Side-chain replacements in an antibody Fv against 3-hydroxylacyl-ACP dehydratase

The site on this gammaproteobacterial 3-hydroxylacyl-ACP dehydratase posed a problem of mixed chemistry. Acidic and basic side chains lay close together on helices, loops and a strand, alongside leucines and a tryptophan, so a binder had to accommodate both charges and some greasy surface. All structures and outcomes here were computed, and no affinity was measured.

Target sequence: MLKHNEICNLIPHTGDMCLLDTVESWDAKKIVCLSNTHKKKNHPLRNSKGLPMLSLMEYGAQAMAVHGCLLADKEGLIMKEGYLAALRDIQITKGWLSDIESELKISAERIYAEKGNMIYTINVYARGKKLISGRATVISRFINRETIS

Starting Fv: VH: EVQLQESGPSLVKPSQTLSLTCSVTGDSVTRGQQSWIRKFPGNKLEYMGYIMRVGITYYHPSLKSRISITRDTSKNQHYLQLSSVTTEDTATYYCANAGLKYWGEGTLVTVSA VL: DIVLTQSPATLSVTPGDSVSLSCRASQSIDKELHWYQQKSHESPRLLIKYASKLMSGIPSRFSGSGSGTDFTLSINSVETEDFGMYFCQQSMALPLTFGGGTKLEIK

Predicted structure:
Amino acid sequence: MLKHNEICNLIPHTGDMCLLDTVESWDAKKIVCLSNTHKKKNHPLRNSKGLPMLSLMEYGAQAMAVHGCLLADKEGLIMKEGYLAALRDIQITKGWLSDIESELKISAERIYAEKGNMIYTINVYARGKKLISGRATVISRFINRETIS
Amino acid sequence: EVQLQESGPSLVKPSQTLSLTCSVTGDSVTRGQQSWIRKFPGNKLEYMGYIMRVGITYYHPSLKSRISITRDTSKNQHYLQLSSVTTEDTATYYCANAGLKYWGEGTLVTVSA
Amino acid sequence: DIVLTQSPATLSVTPGDSVSLSCRASQSIDKELHWYQQKSHESPRLLIKYASKLMSGIPSRFSGSGSGTDFTLSINSVETEDFGMYFCQQSMALPLTFGGGTKLEIK
Repeated sequence: MLKHNEICNLIPHTGDMCLLDTVESWDAKKIVCLSNTHKKKNHPLRNSKGLPMLSLMEYGAQAMAVHGCLLADKEGLIMKEGYLAALRDIQITKGWLSDIESELKISAERIYAEKGNMIYTINVYARGKKLISGRATVISRFINRETIS
Repeated sequence: EVQLQESGPSLVKPSQTLSLTCSVTGDSVTRGQQSWIRKFPGNKLEYMGYIMRVGITYYHPSLKSRISITRDTSKNQHYLQLSSVTTEDTATYYCANAGLKYWGEGTLVTVSA
Repeated sequence: DIVLTQSPATLSVTPGDSVSLSCRASQSIDKELHWYQQKSHESPRLLIKYASKLMSGIPSRFSGSGSGTDFTLSINSVETEDFGMYFCQQSMALPLTFGGGTKLEIK
């Protein structure tokens, strides 16, 4: 089970933008993460009206990135950069994420991955209720340790 | 050419800590996962754990309270420590890397009074 | 834990025979299955990754197939140097696990 500091060391997001608290479980196809960072009043995605529910896709994207890094480590590859290229089939519960008091469970399941191009199904739950679902594409660049020297 | 070599004691007394060193040449211990595997009498293999490039460790749940995998990048070595050993820990111990493509020669460790 | 069951436990053959070794997983592991050979007094040698990818330097008489739960390692025309233990190993889920092995021996 990976802790918050370990997660933040795997992905490019730092400080308050590192949104995941723990990796509960993972295997070659799927990762499940937990987070309570949505409860923070200084959350970087918060606006004057609250924390938008769509912010959950950023939680999903970070779970994808962690999963990609965990799998790439077996091959000696390092993620240099990555960006969210597409969101598709988003279904979202009405309301504000800032009003959710319970812990978030973020599930990301790999559909496709080739040379840093990753597509996952994202589902985020609170207390067993699905808050958002969708499909995310991340374009990332992995490099071999040799090219870093 | 990547080469791995285990070293350490061949005999350890029960309740002591088993300490092994894996020396790596032709590759860096920071390139990727560095792993420890053991083979029991009777040819049963157990994946004990690994250390990731960034220093994060994974340990087999049955060993989690007793195992430590660490490394020294300046010496290009990684290490296995297994505390509170019993006769059930008698096995041949291997280090491996590159997704278990490269293996050390293995070292037999006997736990006996 | 994902259990890998290898069969048969022992396979006695004459050089020149063609053989198949089975590995069955207790749940789907897609193609996250790898094959190793271990001869007496030697370290394991990786033969095949991801069910069917033959590693560089491994003779073409070795091949692998399968996905999901049923996997096969095939040796076409066994050579005397092929006798020894064969293990499968899964990388789908932690803990990472090995099969119990198949001993390939001379008849």

Numbering is sequential along each chain. Binder residues are marked VH or VL, and all others belong to the target. The starting design served as the running best until a trial improved on it.

Trial 1 put proline in place of VL Leu94, in CDR-L3, and was predicted to weaken the interaction greatly. The leucine had rested against Trp26, whereas the variant could not be placed on the target with confidence. Proline restricts the backbone and removes its amide hydrogen, which may have distorted the loop.

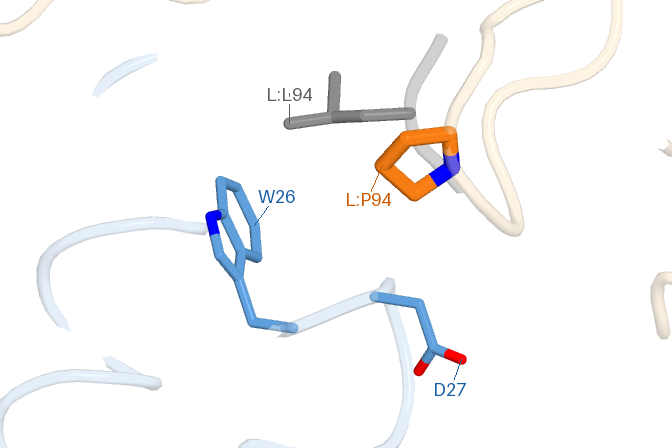
Proline in place of VL Leu94 near Trp26 and Asp27, with the old side chain gray, the new one orange and target residues blue. Here and below, any dashes link polar atoms that lie close in one sampled model; a bond that most other predictions lack is treated as absent in the text.

Trial 2 changed the binder with aspartate in place of VH Ile56, in CDR-H2, and a large predicted impairment followed. The isoleucine had packed against Leu2, Glu6 and Leu10, and no reliable complex emerged without it. A carboxylate probably suited neither the leucines nor the acidic Glu6.

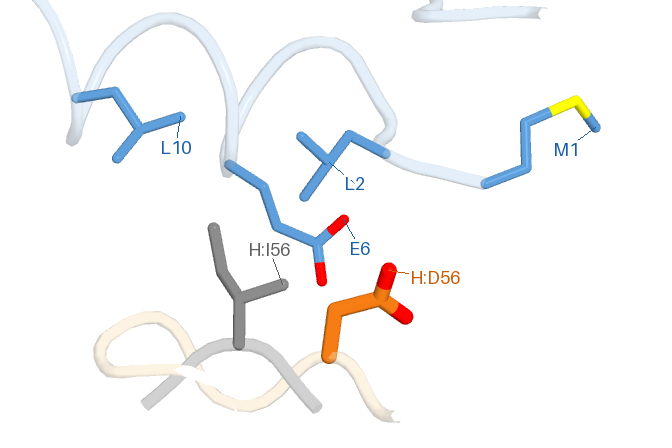
Aspartate in place of VH Ile56, with Met1, Leu2, Glu6 and Leu10.

With lysine in place of VH Met52, also in CDR-H2, the trial 3 binder was expected to bind far worse. Methionine had lain against Leu70 and Asp73, and the variant's position was uncertain. Although lysine might have paired with Asp73, burying its charge beside Leu70 probably cost too much.

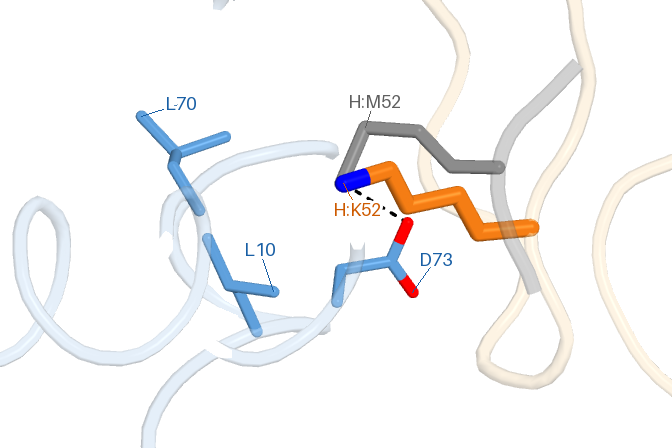
Lysine in place of VH Met52, with Leu10, Leu70 and Asp73.

Carrying glutamate in place of VL Leu94, the trial 4 design was predicted to be a stronger binder and became the running best. Glutamate only grazed Trp26, so the leucine's packing appeared dispensable. Elsewhere, VH Asp27 settled against Arg145 and VL Ser91 gained a backbone hydrogen bond with Lys74, while VH Arg53 left Ile78. The benefit may have come from a shift in how the Fv sat.

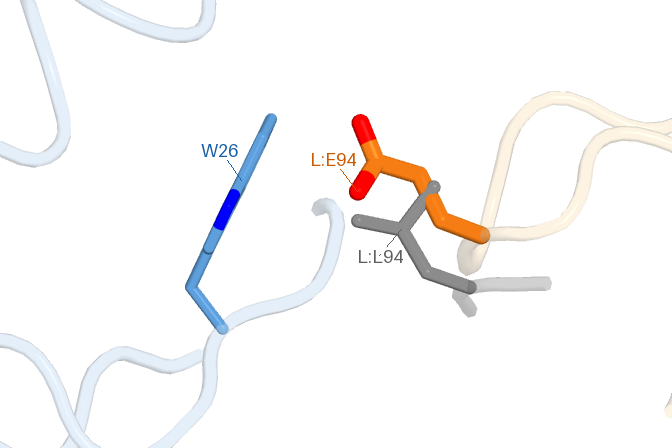
Glutamate in place of VL Leu94, with Trp26.

In trial 5, asparagine in place of VL Asp30, in CDR-L1, made the binder far inferior in predicted binding. Both residues merely brushed Lys29, although the aspartate had formed a salt bridge with it in the starting design. VH Asp27 lost its salt bridge with Arg145 and approached the like-charged Glu146, and the VL Ser91 bond to Lys74 disappeared. The negative charge may have helped orient the Fv.

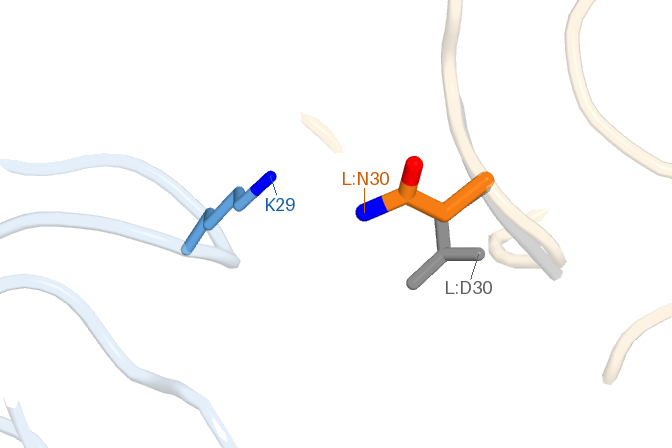
Asparagine in place of VL Asp30, with Lys29.

Versus the running best, the trial 6 variant, with alanine in place of VH Met52 and serine in place of VL Asp30, was modelled as much the weaker binder. It yielded no dependable arrangement on the target. It gave up both the bulk against Leu70 and Asp73 and the charge near Lys29, and the costs could not be separated.

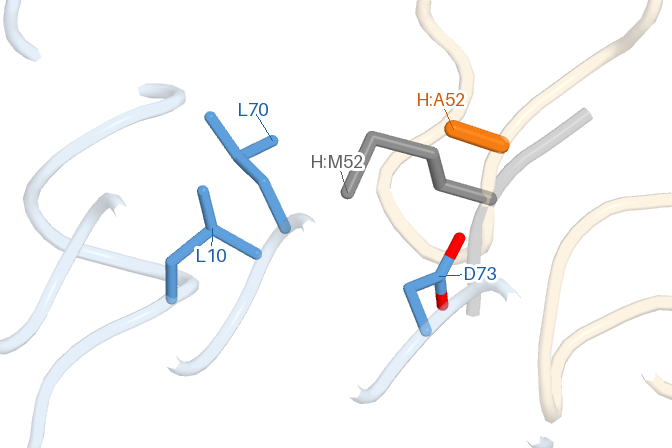
Alanine in place of VH Met52, with Leu10, Leu70 and Asp73.

Trial 7 put tyrosine in place of VH Gly99, in CDR-H3, and weakened the predicted interaction. Glycine had made a backbone-to-backbone hydrogen bond with Lys74, while tyrosine packed on that residue instead. VL Tyr50 gained packing on Glu75, but VH Gln33 lost its backbone bonding with Asp73. The ring probably obstructed the close approach of the main chains.

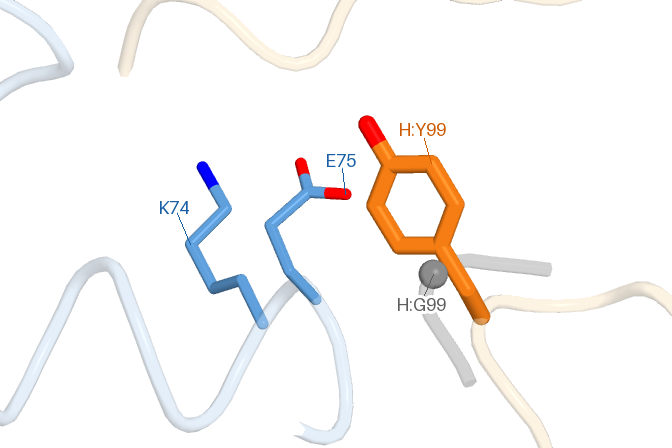
Tyrosine in place of VH Gly99, with Lys74 and Glu75.

Trial 8 introduced aspartate in place of VH Gly32, in CDR-H1, and asparagine in place of VL Ser91, in CDR-L3, with no net effect on predicted binding. The aspartate packed on Gly76 and formed a salt bridge with Arg145, and the asparagine added hydrogen bonding to Lys74. However, VH Asp27 stopped packing on Arg145, and VH Gln33 traded backbone bonding with Asp73 for a side-chain bond. Gains and losses seemed to cancel, and neither replacement was kept.

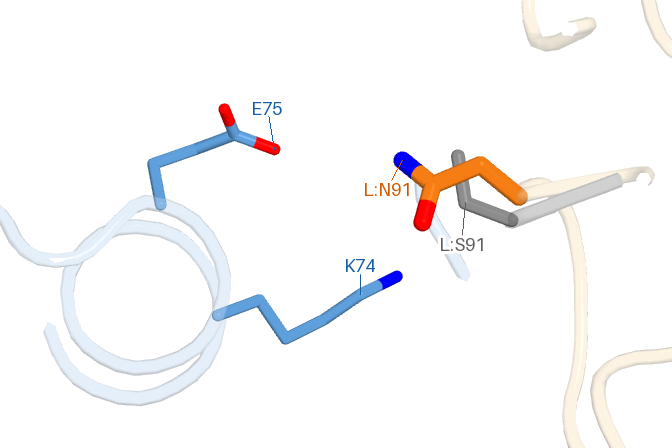
Asparagine in place of VL Ser91, with Lys74 and Glu75.

With asparagine in place of VL Tyr50, in CDR-L2, the trial 9 binder was expected to bind about the same, and tyrosine stayed. Its hydrogen bond to Glu75 vanished, as the shorter asparagine held no lasting contact. That bond apparently mattered little, perhaps because VL Lys49 could also engage Glu75.

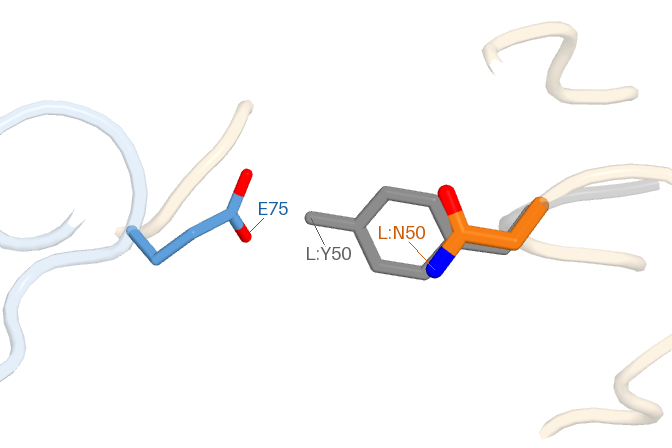
Asparagine in place of VL Tyr50, with Glu75.

Carrying threonine in place of VH Gly99 and phenylalanine in place of VL Tyr50, the trial 10 design was predicted to be a far weaker binder. No trustworthy complex was obtained. Since the Tyr50 bond to Glu75 had seemed expendable, branched threonine crowding Lys74 was the likelier cause, though it was not tested alone.

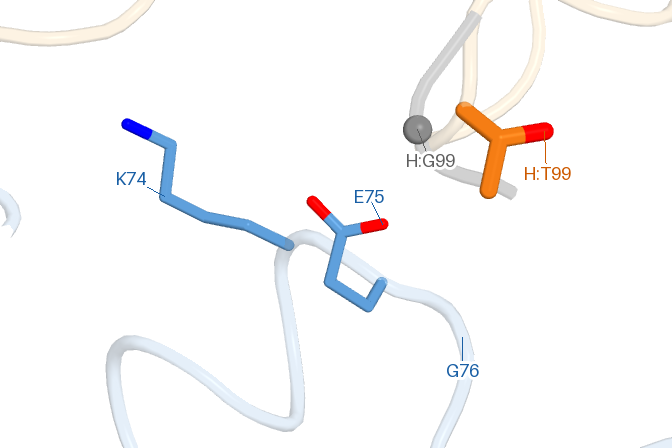
Threonine in place of VH Gly99, with Lys74, Glu75 and Gly76.

In trial 11, tyrosine in place of VH Gly32 left the binder far inferior in modelled binding. Glycine had sat lightly against Asp73 and Gly76, and the ring found no stable partner. VH Arg53 gained a salt bridge with Asp73, but VH Asp27 lost its own with Arg145, and VH Gln33 lost its main-chain bond to Asp73. The smaller aspartate had been accommodated in trial 8, so bulk may have been the problem.

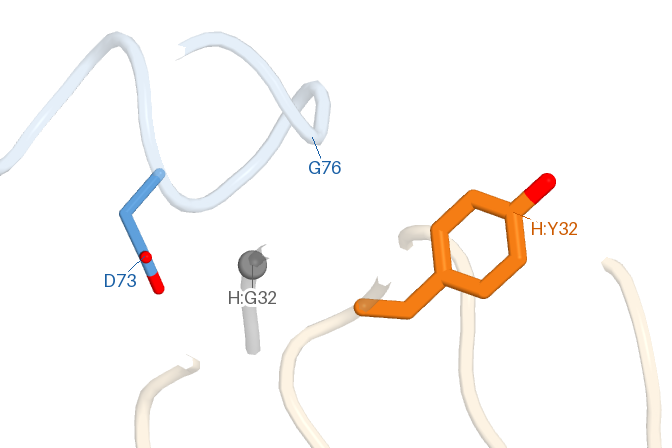
Tyrosine in place of VH Gly32, with Asp73 and Gly76.

Versus the running best, the trial 12 variant, with histidine in place of VH Arg31 in CDR-H1, was predicted to bind about equally well and was not adopted. Arginine had packed on Arg145, while histidine only skimmed Gly76, Ile78 and Arg145. Losing packing may have been offset by having less positive charge beside Arg145.

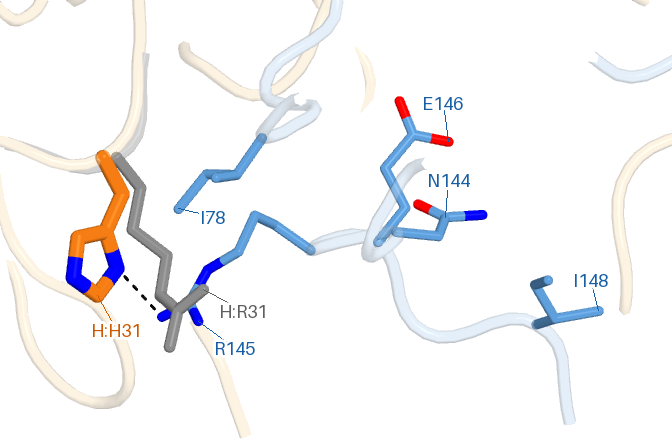
Histidine in place of VH Arg31, with Ile78, Asn144, Arg145, Glu146 and Ile148.

Trial 13 put arginine in place of VL Ala93, in CDR-L3, which strengthened the predicted interaction and gave a new running best. Alanine had scarcely reached the target's Asp27, whereas arginine packed against it and formed a salt bridge. This pairing apparently outweighed the loss of VH Asp27's packing on Arg145.

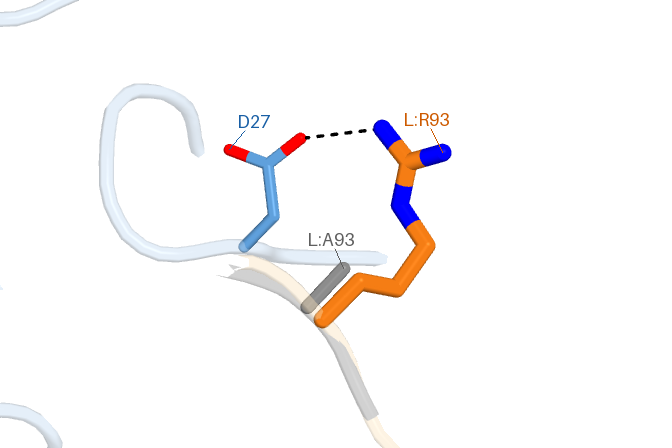
Arginine in place of VL Ala93, with the target's Asp27.

Trial 14 changed the binder with serine in place of VL Arg93, and predicted binding was impaired. The salt bridge and packing with the target's Asp27 gave way to marginal contact. Serine, like alanine, was short and uncharged, which supported the inference that reach and positive charge mattered here.

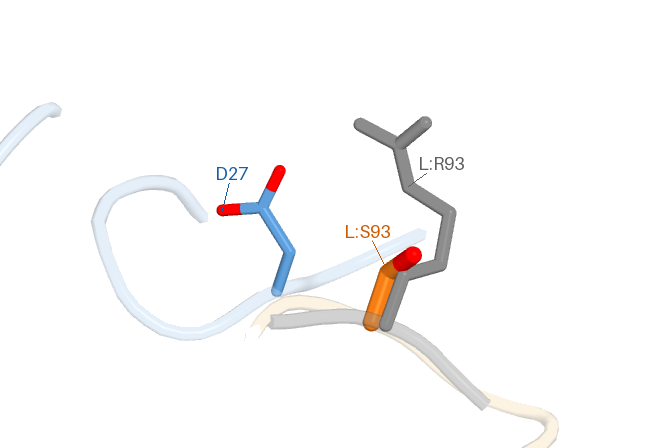
Serine in place of VL Arg93, with the target's Asp27.

With threonine in place of VH Val54, in CDR-H2, and proline in place of VH Ala98, in CDR-H3, the trial 15 binder was expected to bind better and became the running best. Valine had packed on Leu10, while threonine only brushed Asn9 and Leu10. Proline turned alanine's faint contact with Lys74 and Glu75 into packing on Glu75 and Gly76, and may have stiffened the loop. Neither replacement could be credited alone.

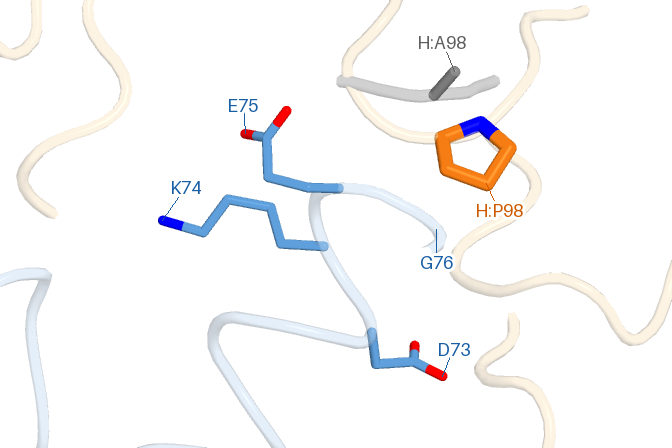
Proline in place of VH Ala98, with Asp73, Lys74, Glu75 and Gly76.

Carrying asparagine in place of VH Tyr50, in CDR-H2, and arginine in place of VL Glu32, in CDR-L1, the trial 16 design was predicted to be a weaker binder. The tyrosine's light contact with Trp26 was lost. Arginine packed on Ala28 as glutamate had, but brought positive charge close to Arg110. Repulsion there or the missing ring could have been responsible, despite a new hydrogen bond from VH Arg53 to the Leu77 backbone.

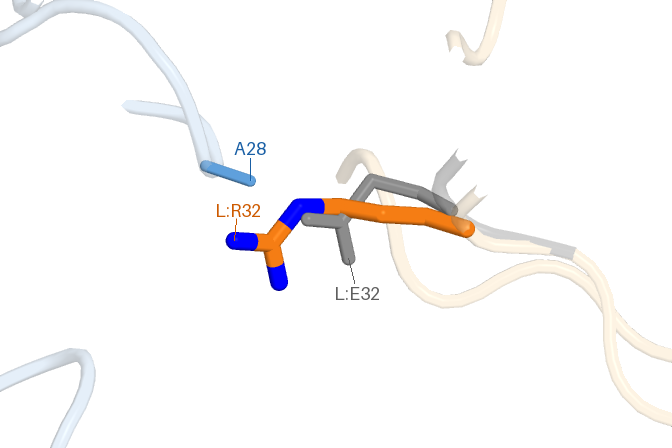
Arginine in place of VL Glu32, with Ala28.

The best design overall came from trial 15 and carried VH Thr54, VH Pro98, VL Arg93 and VL Glu94. It was predicted to bind far better than the start, with a confidently modelled interface.

Final Fv: VH: EVQLQESGPSLVKPSQTLSLTCSVTGDSVTRGQQSWIRKFPGNKLEYMGYIMRTGITYYHPSLKSRISITRDTSKNQHYLQLSSVTTEDTATYYCANPGLKYWGEGTLVTVSA VL: DIVLTQSPATLSVTPGDSVSLSCRASQSIDKELHWYQQKSHESPRLLIKYASKLMSGIPSRFSGSGSGTDFTLSINSVETEDFGMYFCQQSMREPLTFGGGTKLEIK

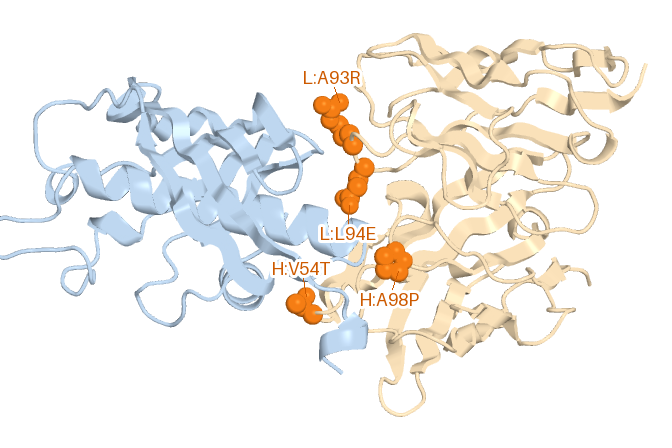
The final complex, with the target pale blue, the binder pale orange and side chains that differ from the start as orange spheres.

The predictions favored a close fit along the target's Asp73 to Gly76, with backbone hydrogen bonds from VH Gln33 and VH Gly99 and packing from VH Pro98, which arrived together with VH Thr54. They favored uncharged, hydrophobic side chains at VH Met52, against Leu70, and at VH Ile56, near Glu6 and Leu10. Among charges, they favored arginine at VL 93 for the target's Asp27, aspartate at VL 30 near Lys29, and glutamate over leucine at VL 94. VH 31 and VL 50 appeared more forgiving. They disfavored charge at VH 52 or 56, proline at VL 94, bulky rings at VH 32 or 99 and, less certainly, threonine at VH 99 and positive charge at VL 32 near Arg110.